The starting design was a 92-residue helical minibinder that laid its first and third helices across the β-strands of its target, a cytoplasmic protein or possibly one domain of it.

Target sequence: MRDNDPLVTNPELYTLIFENDRVRVLRYLDHPGDRTAPHSHPDSVMVTLSDFTRRITAGEREVEVDLPAGQARWVAAQQHAGENIGTSRTHSIFIELKEPQPAHLTTPIDTIGPTSH

Starting binder sequence: GEEYSEEEEEIVAAIAKFLRFFAVPYESDDEGEAADAFLEDFEDASEEELEIVINVLEALAEGGVFPIREEYIEKFREKLEEARRRRRRASS

Computed backbone of the complex, before any changes:
């Protein structure tokens, strides 16, 4: 169990779907106005199952994301909090990766969430 | 429940199905058989399910954590294109 595990910090919004030696798959479901406590994801792929608009905060940085359903987007390892600022529910899953990237590869440029730099 | 649709649950199930049987690295003798089993599990998949599985595979491959063979992704792309062609003919 890592510090700021979403299942511990936000147990009413994240649920476990599936876990094996390679991945942990979490469901995220909320409604307009819902907010998370700060939590951490390792490198993961987020799949959008609904259209949604969110404000994502990490430290002093903040971004607003507006994503349609049906996307699979890279989320570089980060600690963040989020708020549903749209008019529809957020339904997504996170495919959390248990294996580190090979040292010679770079994180995909089009990652979701505030980046620290 | 009314919190999410049956279509959303089918997509989640498709992703979980893919990930549950995803075994890497493959030995060369088993690669063809693994690819066929991979595709067999998606014989009845909708265009939407295929699109999202392909998107997931592409994102995982770009991240480099899993050694996802491009050949597997191409087989899903071919299946999706076949489904799209069938829909276009049915619509004309």
């Amino acid at each position: 169990m890592r510090d700021n595990d979403p299942l511990v910090t936000n147990p009413e919004l994240y649920t476990l779907i599936f876990e094996n030696d390679r991945v942990r798959v979490l469901r995220y479901l909320d409604h307009p106005g819902d907010r998370t406590a700060p939590h951490s994801h390792p490198d993961s792929v987020m799949v959008t199952l609904s259209d949604f608009t969110r404000r994502i905060t990490a430290g002093e940085r903040e971004v607003e994301v507006d994503l349609p359903a049906g996307q699979a987007r890279w989320v570089a390892a980060q600690q963040h909090a989020g708020e549903n600022i749209g008019t529809s529910r957020t339904h997504s899953i996170f495919i959390e990766l248990k294996e580190p990237q090979p040292a010679h590869l770079t994180t995909p440029i089009d990652t979701i969430g505030p980046t620290s730099h | 429940g009314e919190e999410y649709s049956e279509e959303e649950e089918e997509i989640v199930a498709a992703i979980a199905k893919f990930l549950r049987f995803f075994a890497v690295p493959y030995e060369s003798d088993d690669e063809g058989e693994a690819a066929d089993a991979f595709l067999e599990d998606f014989e009845d998949a909708s265009e939407e399910e295929l699109e999202i599985v392909i998107n997931v595979l592409e994102a995982l491959a770009e991240g480099g954590v899993f050694p996802i063979r491009e050949e597997y992704i191409e087989k899903f792309r071919e299946k999706l294109e076949e489904a799209r062609r069938r829909r276009r003919r049915a619509s004309s």

All structures and binding effects described here were computed, and only experiments could confirm them.

On binder helix 1, E8 formed a salt bridge with target R89, hydrogen-bonded to target H91 and rested against target L49. Binder I11, V12, I15 and L19 followed along a hydrophobic strip made of target L49, I17, V47, I93 and I95. Helix 3 ran alongside, setting I52, V56, A59 and L60 against the surface around target V45, V47, A72 and I95. Near the binder's N-terminus, Y4 lay on target R27, L29 and H91.

The first change, V56A, weakened predicted binding. In helix 3 the valine had sat against target I95, whereas alanine only grazed target V47 and A72, and binder L60 also lost its hold on target L97. Removing two methyl groups probably left this hydrophobic patch underfilled. The starting design remained the parent.

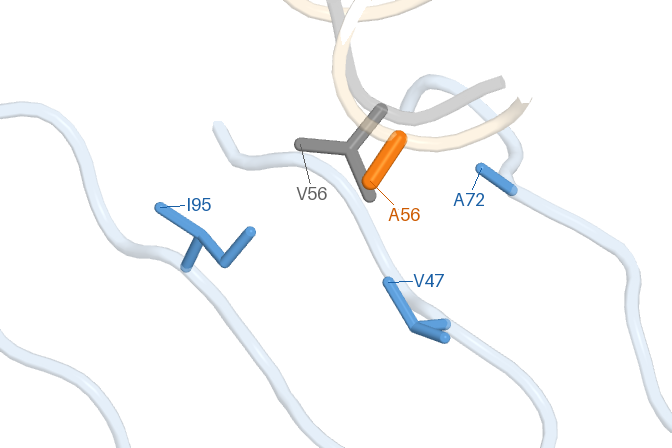
V56A beside target V47, A72 and I95, with the old side chain in gray, the new one in orange and target residues in blue. Dashes in these pictures mark polar contacts in a single prediction; the text goes by what most predictions agree on, which may be fewer bonds.

E8I/F22I underperformed badly in silico, and the binder could no longer be placed reliably. Isoleucine could supply neither the glutamate's salt bridge to target R89 nor its hydrogen bond to target H91. Binder F22, farther along helix 1, had merely brushed target R22, so position 8 was the likelier cause, although this design did not separate the two.

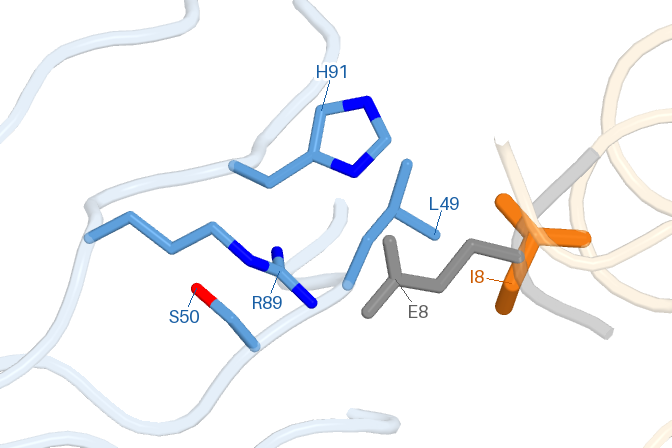
E8I laid onto the parent's pose, with target L49, S50, R89 and H91.

V12P was predicted to destabilize the complex severely. The valine had touched target I17, while the proline met target L49 in a shifted pose. Binder I11 gained target I93, but Y4 left target R27 and H91, and E8 lost its salt bridge. Proline lacks a backbone amide hydrogen and plausibly distorted helix 1 just a turn from E8.

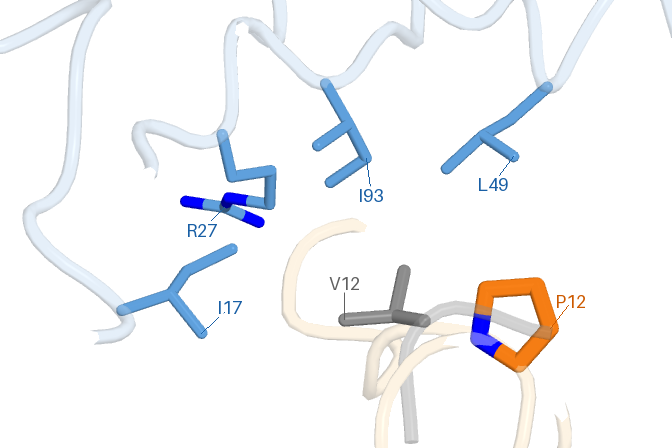
V12P with target I17, R27, L49 and I93.

With L19F, predicted binding was weaker. The phenylalanine kept leucine's contact with target I95, reached target F18 and V23, and made a backbone hydrogen bond to target N20. Binder V12 and I15 picked up packing as well. These gains did not explain the outcome, though the larger ring may have been awkward to accommodate.

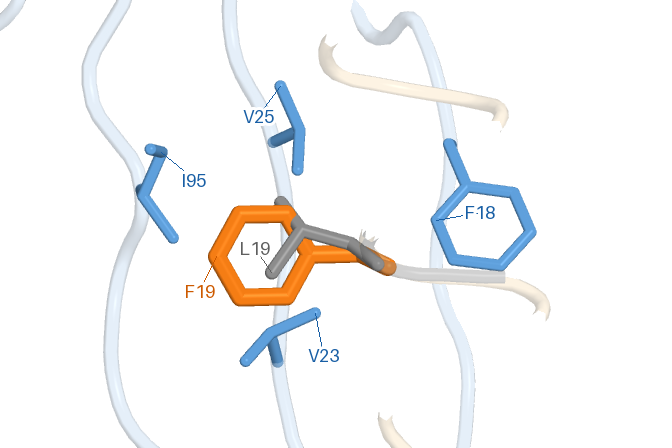
L19F among target F18, V23, V25 and I95.

The pair I52M/G64F was expected to hurt. In helix 3, methionine held on to target V47 and G70 but gave up Q71. The new loop phenylalanine skimmed target P102 and L105 just as glycine had, and neighboring binder V65 lost target Q101. Either a poorer fit at 52 or the loss of glycine's backbone freedom could have been responsible.

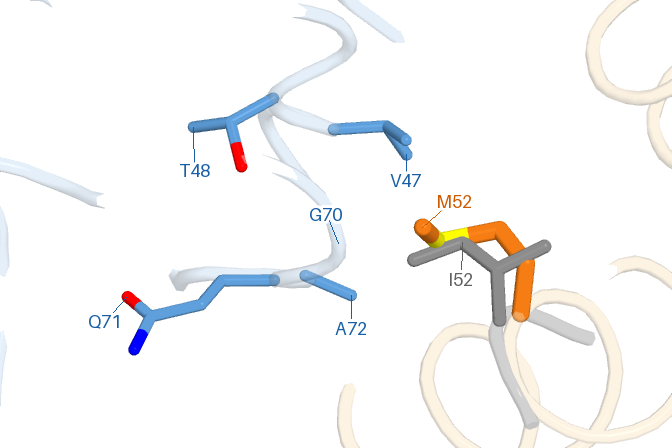
I52M near target V47, T48, G70, Q71 and A72.

I52T/G63K also underperformed the parent in silico. The smaller, more polar threonine scarcely reached target V47 and G70, where isoleucine had been well seated. Lysine at the end of helix 3 preserved the backbone hydrogen bond to target Q101 and leaned on target W74. Elsewhere, binder A23 gained target R22 and binder L60 lost target L97. Neither change could be blamed alone.

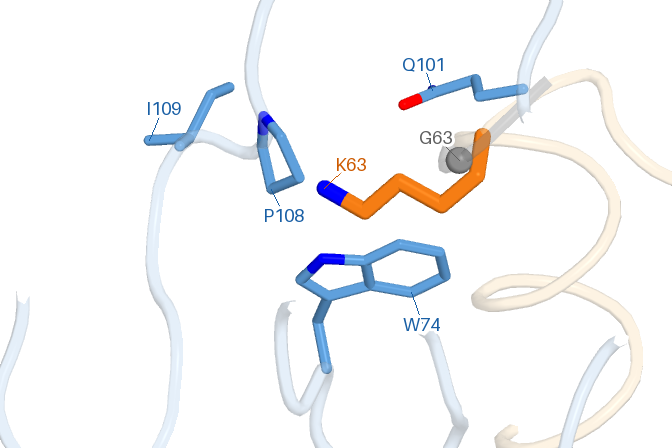
G63K with target W74, Q101, P108 and I109.

E8K made predicted binding much weaker and left no dependable pose. The change put a positive side chain where an acid had paired with target R89 and hydrogen-bonded to target H91. Since nothing else was altered, it pointed to binder E8 as an anchor, with charge repulsion probably adding to the cost of the lost bonds.

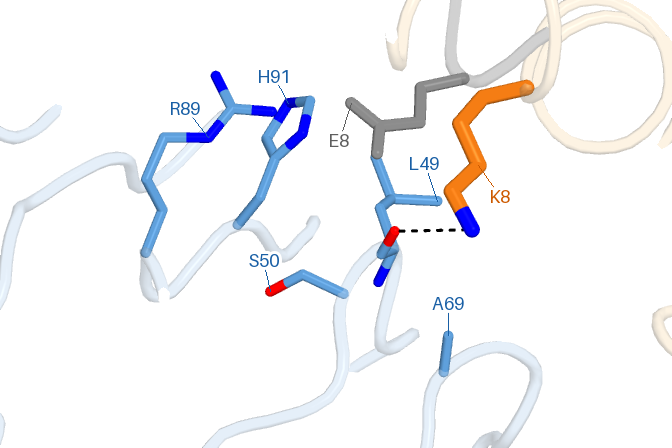
E8K beside target L49, S50, A69, R89 and H91.

V24S left predicted binding essentially unchanged and was not kept. In the loop after helix 1, the valine had made a backbone hydrogen bond to target R22, while serine only lightly touched target N20 and R22. That bond apparently contributed little.

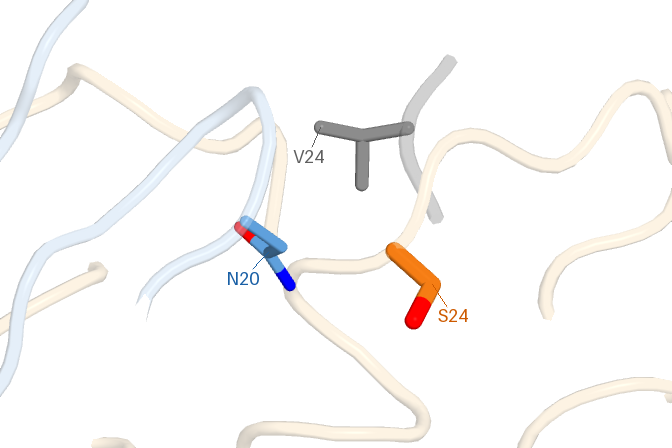
V24S near target N20, with the old binder laid onto the new pose.

L19R outperformed the starting design in silico and became the parent. Position 19 moved from target I95 to target F18, whose ring offered a surface for arginine's long side chain. Binder F22 now settled on target F18 and I95, and binder Y26 hydrogen-bonded to target R22, although I15 lost target V47. The benefit may have come from this rearrangement, since phenylalanine at 19 had also reached target F18 without helping.

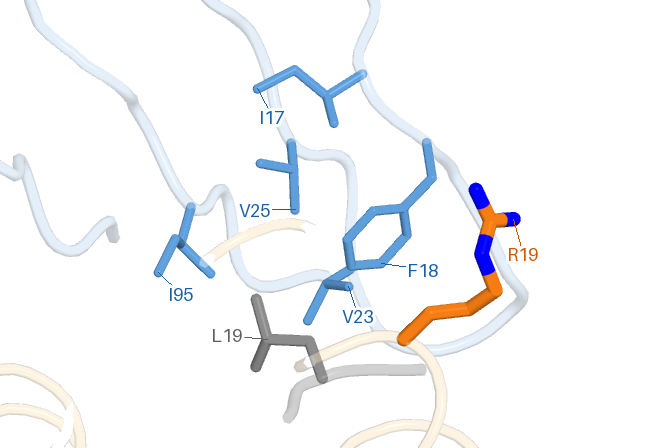
L19R among target I17, F18, V23, V25 and I95.

On this parent, A23L/E82K made no appreciable computed difference and was dropped. Position 23 stayed at the fringe of the interface near target N20, and position 82 in helix 4 had no lasting contact either way. The salt bridge from binder E9 to target R27 disappeared, as did hydrogen bonds from binder F22 and Y26 to target R22, suggesting that these links were dispensable.

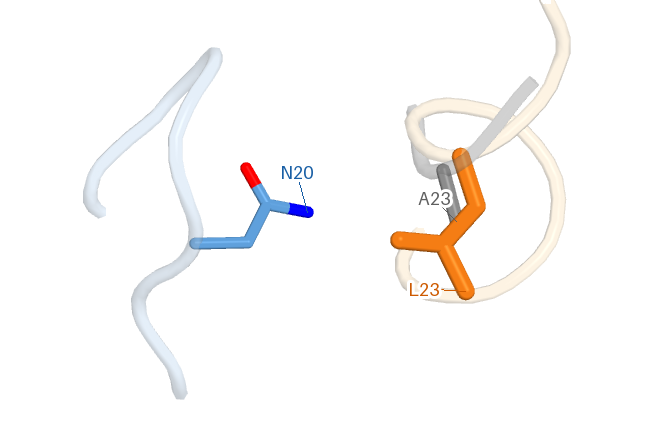
A23L next to target N20.

I52T alone was about neutral in silico, so the parent stood. Threonine again loosened the contact with target V47 and G70, while binder A59 gained target A72 and binder Y26 let go of target R22. This hinted that G63K had contributed to the earlier loss with I52T/G63K, but the parents differed.

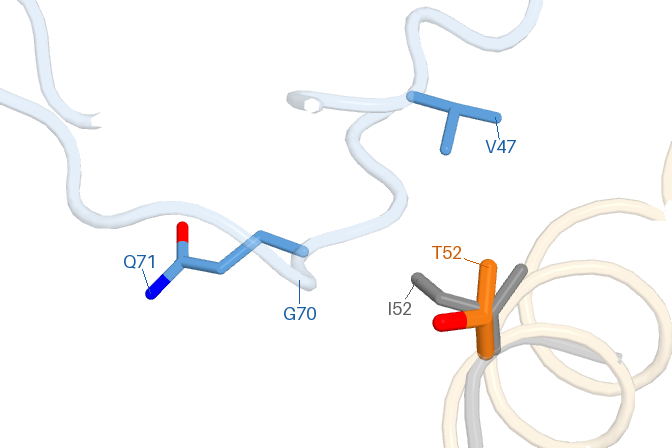
I52T with target V47, G70 and Q71.

E2D was expected neither to help nor to hurt, and was not carried forward. The glutamate in the N-terminal loop had made a backbone hydrogen bond to target R89, whereas aspartate found no regular partner. Binder Y26 once more parted from target R22 at no evident cost.

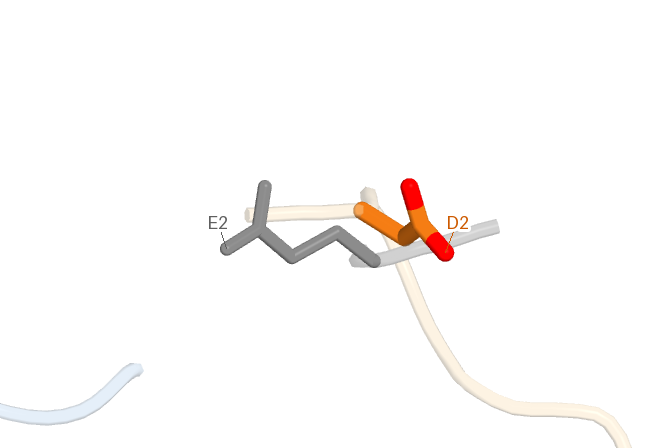
E2D, with no target residue close enough to be drawn.

R19L/E48L was predicted to stabilize the complex and became the new parent. The pose shifted, and the restored L19 lay on target V25 instead of arginine's partner, target F18. Binder E2 gained a backbone hydrogen bond to target R27, packing against L29 and a hydrogen bond to H31. In exchange, binder Y4, E9 and F22 lost their respective links to target L29, R27 and F18. Position 48 in helix 3 made no persistent target contact as either residue, so any effect of its leucine was presumably indirect, perhaps through the binder's own packing or charge.

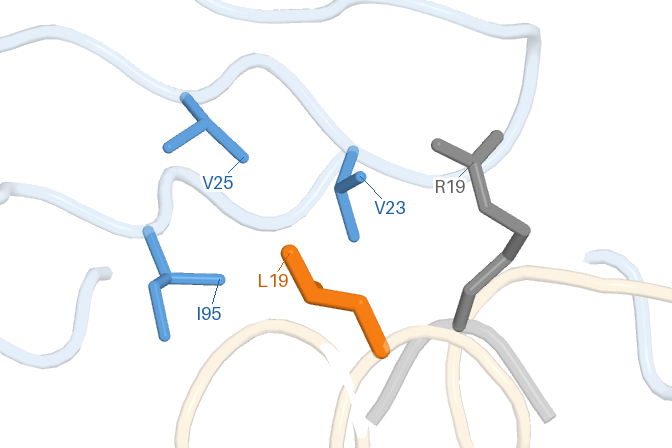
R19L with target V23, V25 and I95, the old binder laid onto the new pose.

Predicted binding was far weaker with I11V/R69G. Valine still met target L49, and loop position 69 stayed off the target, yet the pose moved. Binder Y4 lost its hydrogen bond to target R27, and the binder's own F18 came away from target I95. A smaller side chain at 11 or a more flexible loop might have unseated helix 1.

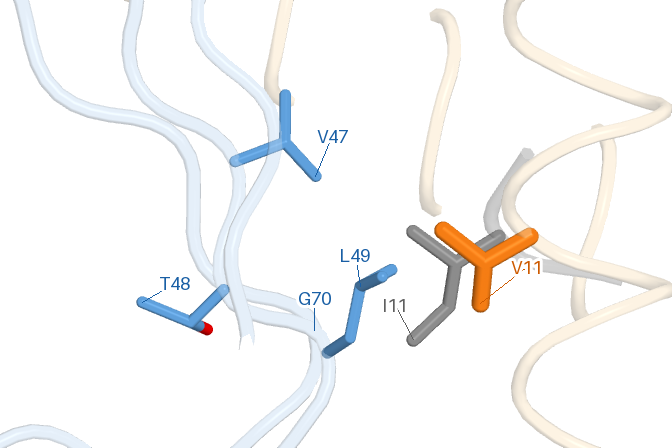
I11V beside target V47, T48, L49 and G70.

I11F/N55Q was expected to hurt greatly. Locally, both residues gained: phenylalanine added target G70 to L49, and glutamine hydrogen-bonded to the backbone of target A72 as well as G70 while lying against Q71 and A72. Binder A59 also reached target W74. In the shifted pose, however, binder F18 lost target I95 and binder A23 lost target N20 and V23. The added bulk may have levered the far end of helix 1 away.

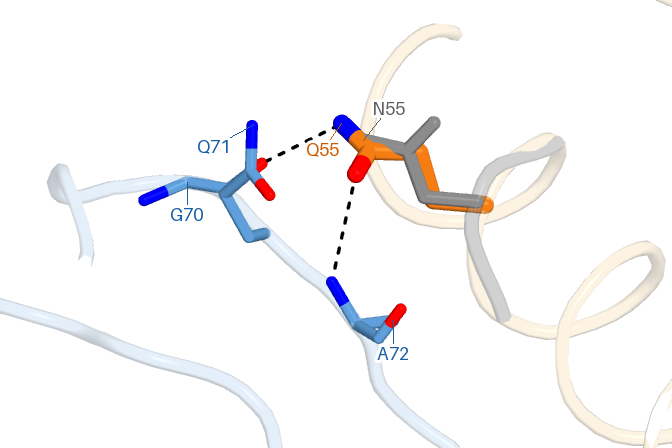
N55Q with target G70, Q71 and A72.

A23I underperformed in silico. In this parent, the alanine sat against target V23 and made a backbone hydrogen bond to target N20. Isoleucine kept neither, only glancing off target R22, and binder F18 again lost target I95. A β-branched residue probably fitted poorly here. Leucine had been tolerated earlier, but in a pose where position 23 was hardly engaged.

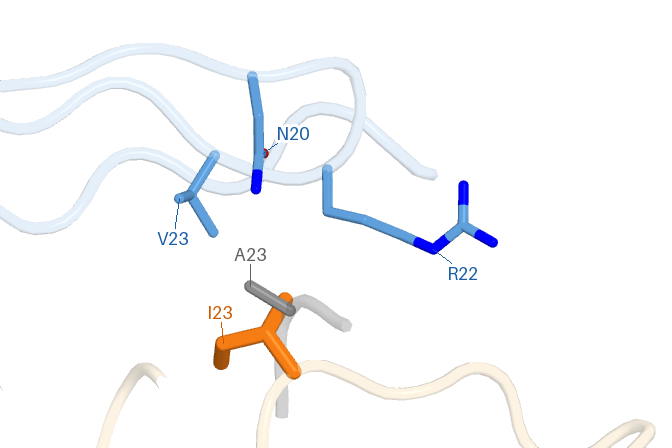
A23I near target N20, R22 and V23.

E7D was predicted to destabilize the complex sharply. Neither acid had a sustained target contact, so local interactions did not account for the result. Binder Y4 nevertheless lost its hydrogen bond to target R27, and binder F18 its packing on target I95. Aspartate favors helices less than glutamate does and may have unsettled the start of helix 1.

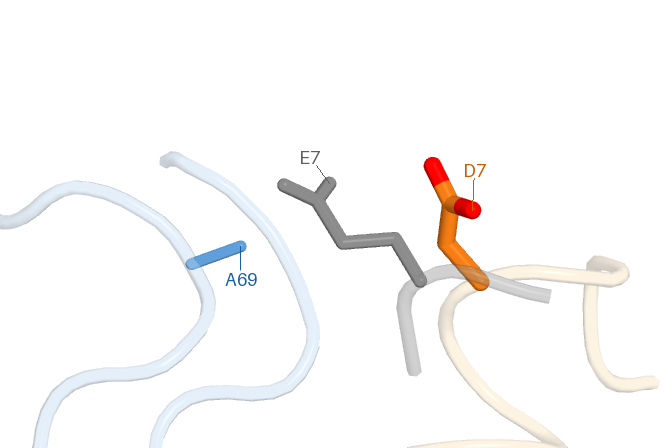
E7D with target A69.

E8R gave much weaker predicted binding, with no trustworthy placement of the binder. The parent's glutamate had still been engaged with target L49, R89 and H91. Arginine, like lysine, would have brought a positive charge toward target R89, and its failure on a different parent reinforced the inference that this site needed an acid.

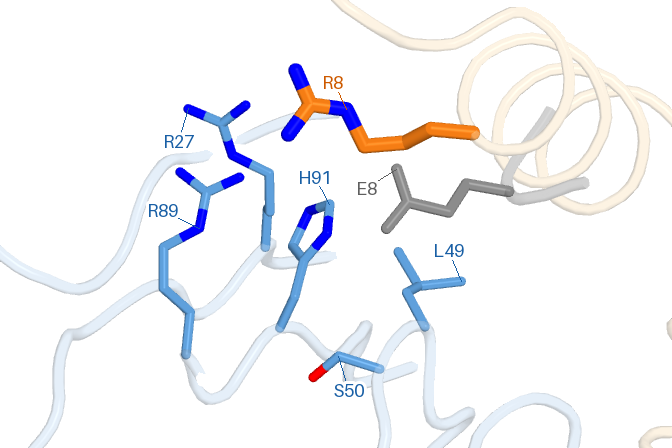
E8R among target R27, L49, S50, R89 and H91.

The best design overall was the one produced by R19L/E48L. Because position 19 had returned to leucine, it differed from the start only by E48L, yet its predicted binding was far stronger and its interface was modelled with confidence. The net gain therefore belonged to a residue with no stable target contact of its own.

Final binder sequence: GEEYSEEEEEIVAAIAKFLRFFAVPYESDDEGEAADAFLEDFEDASELELEIVINVLEALAEGGVFPIREEYIEKFREKLEEARRRRRRASS

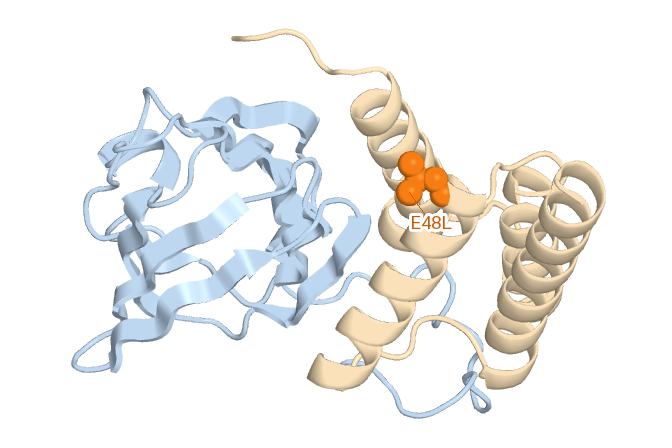
The whole final complex, with the target in pale blue, the binder in pale orange and the side chain that differs from the start as orange spheres.

For this target, the predictions favored above all a glutamate at binder position 8, paired with target R89 and H91. In the best pose, binder E2 and Y4 extended that polar site toward target R27 and H31. Beyond it ran a hydrophobic face on helix 1: I11 and V12 on target L49, I15 on target V47 and I93, F18 on target I95, L19 on target V25, and F22 and a small A23 on target V23. Arginine at 19 was also favored, in a different arrangement. Helix 3 contributed the N55 hydrogen bond to the backbone of target G70, with A59 and L60 on target V45. It did better with leucine than glutamate at 48 and, in the starting pose, with valine than alanine at 56.

The predictions disfavored a positive charge at binder position 8, proline at 12, aspartate at 7, phenylalanine at 19, isoleucine at a closely seated 23, and joint enlargement of 11 and 55. Hydrogen bonds to target R22 seemed to matter little, and extra local contacts did not ensure a gain. What the models appeared to reward was an intact acidic anchor and a first helix seated along its whole length.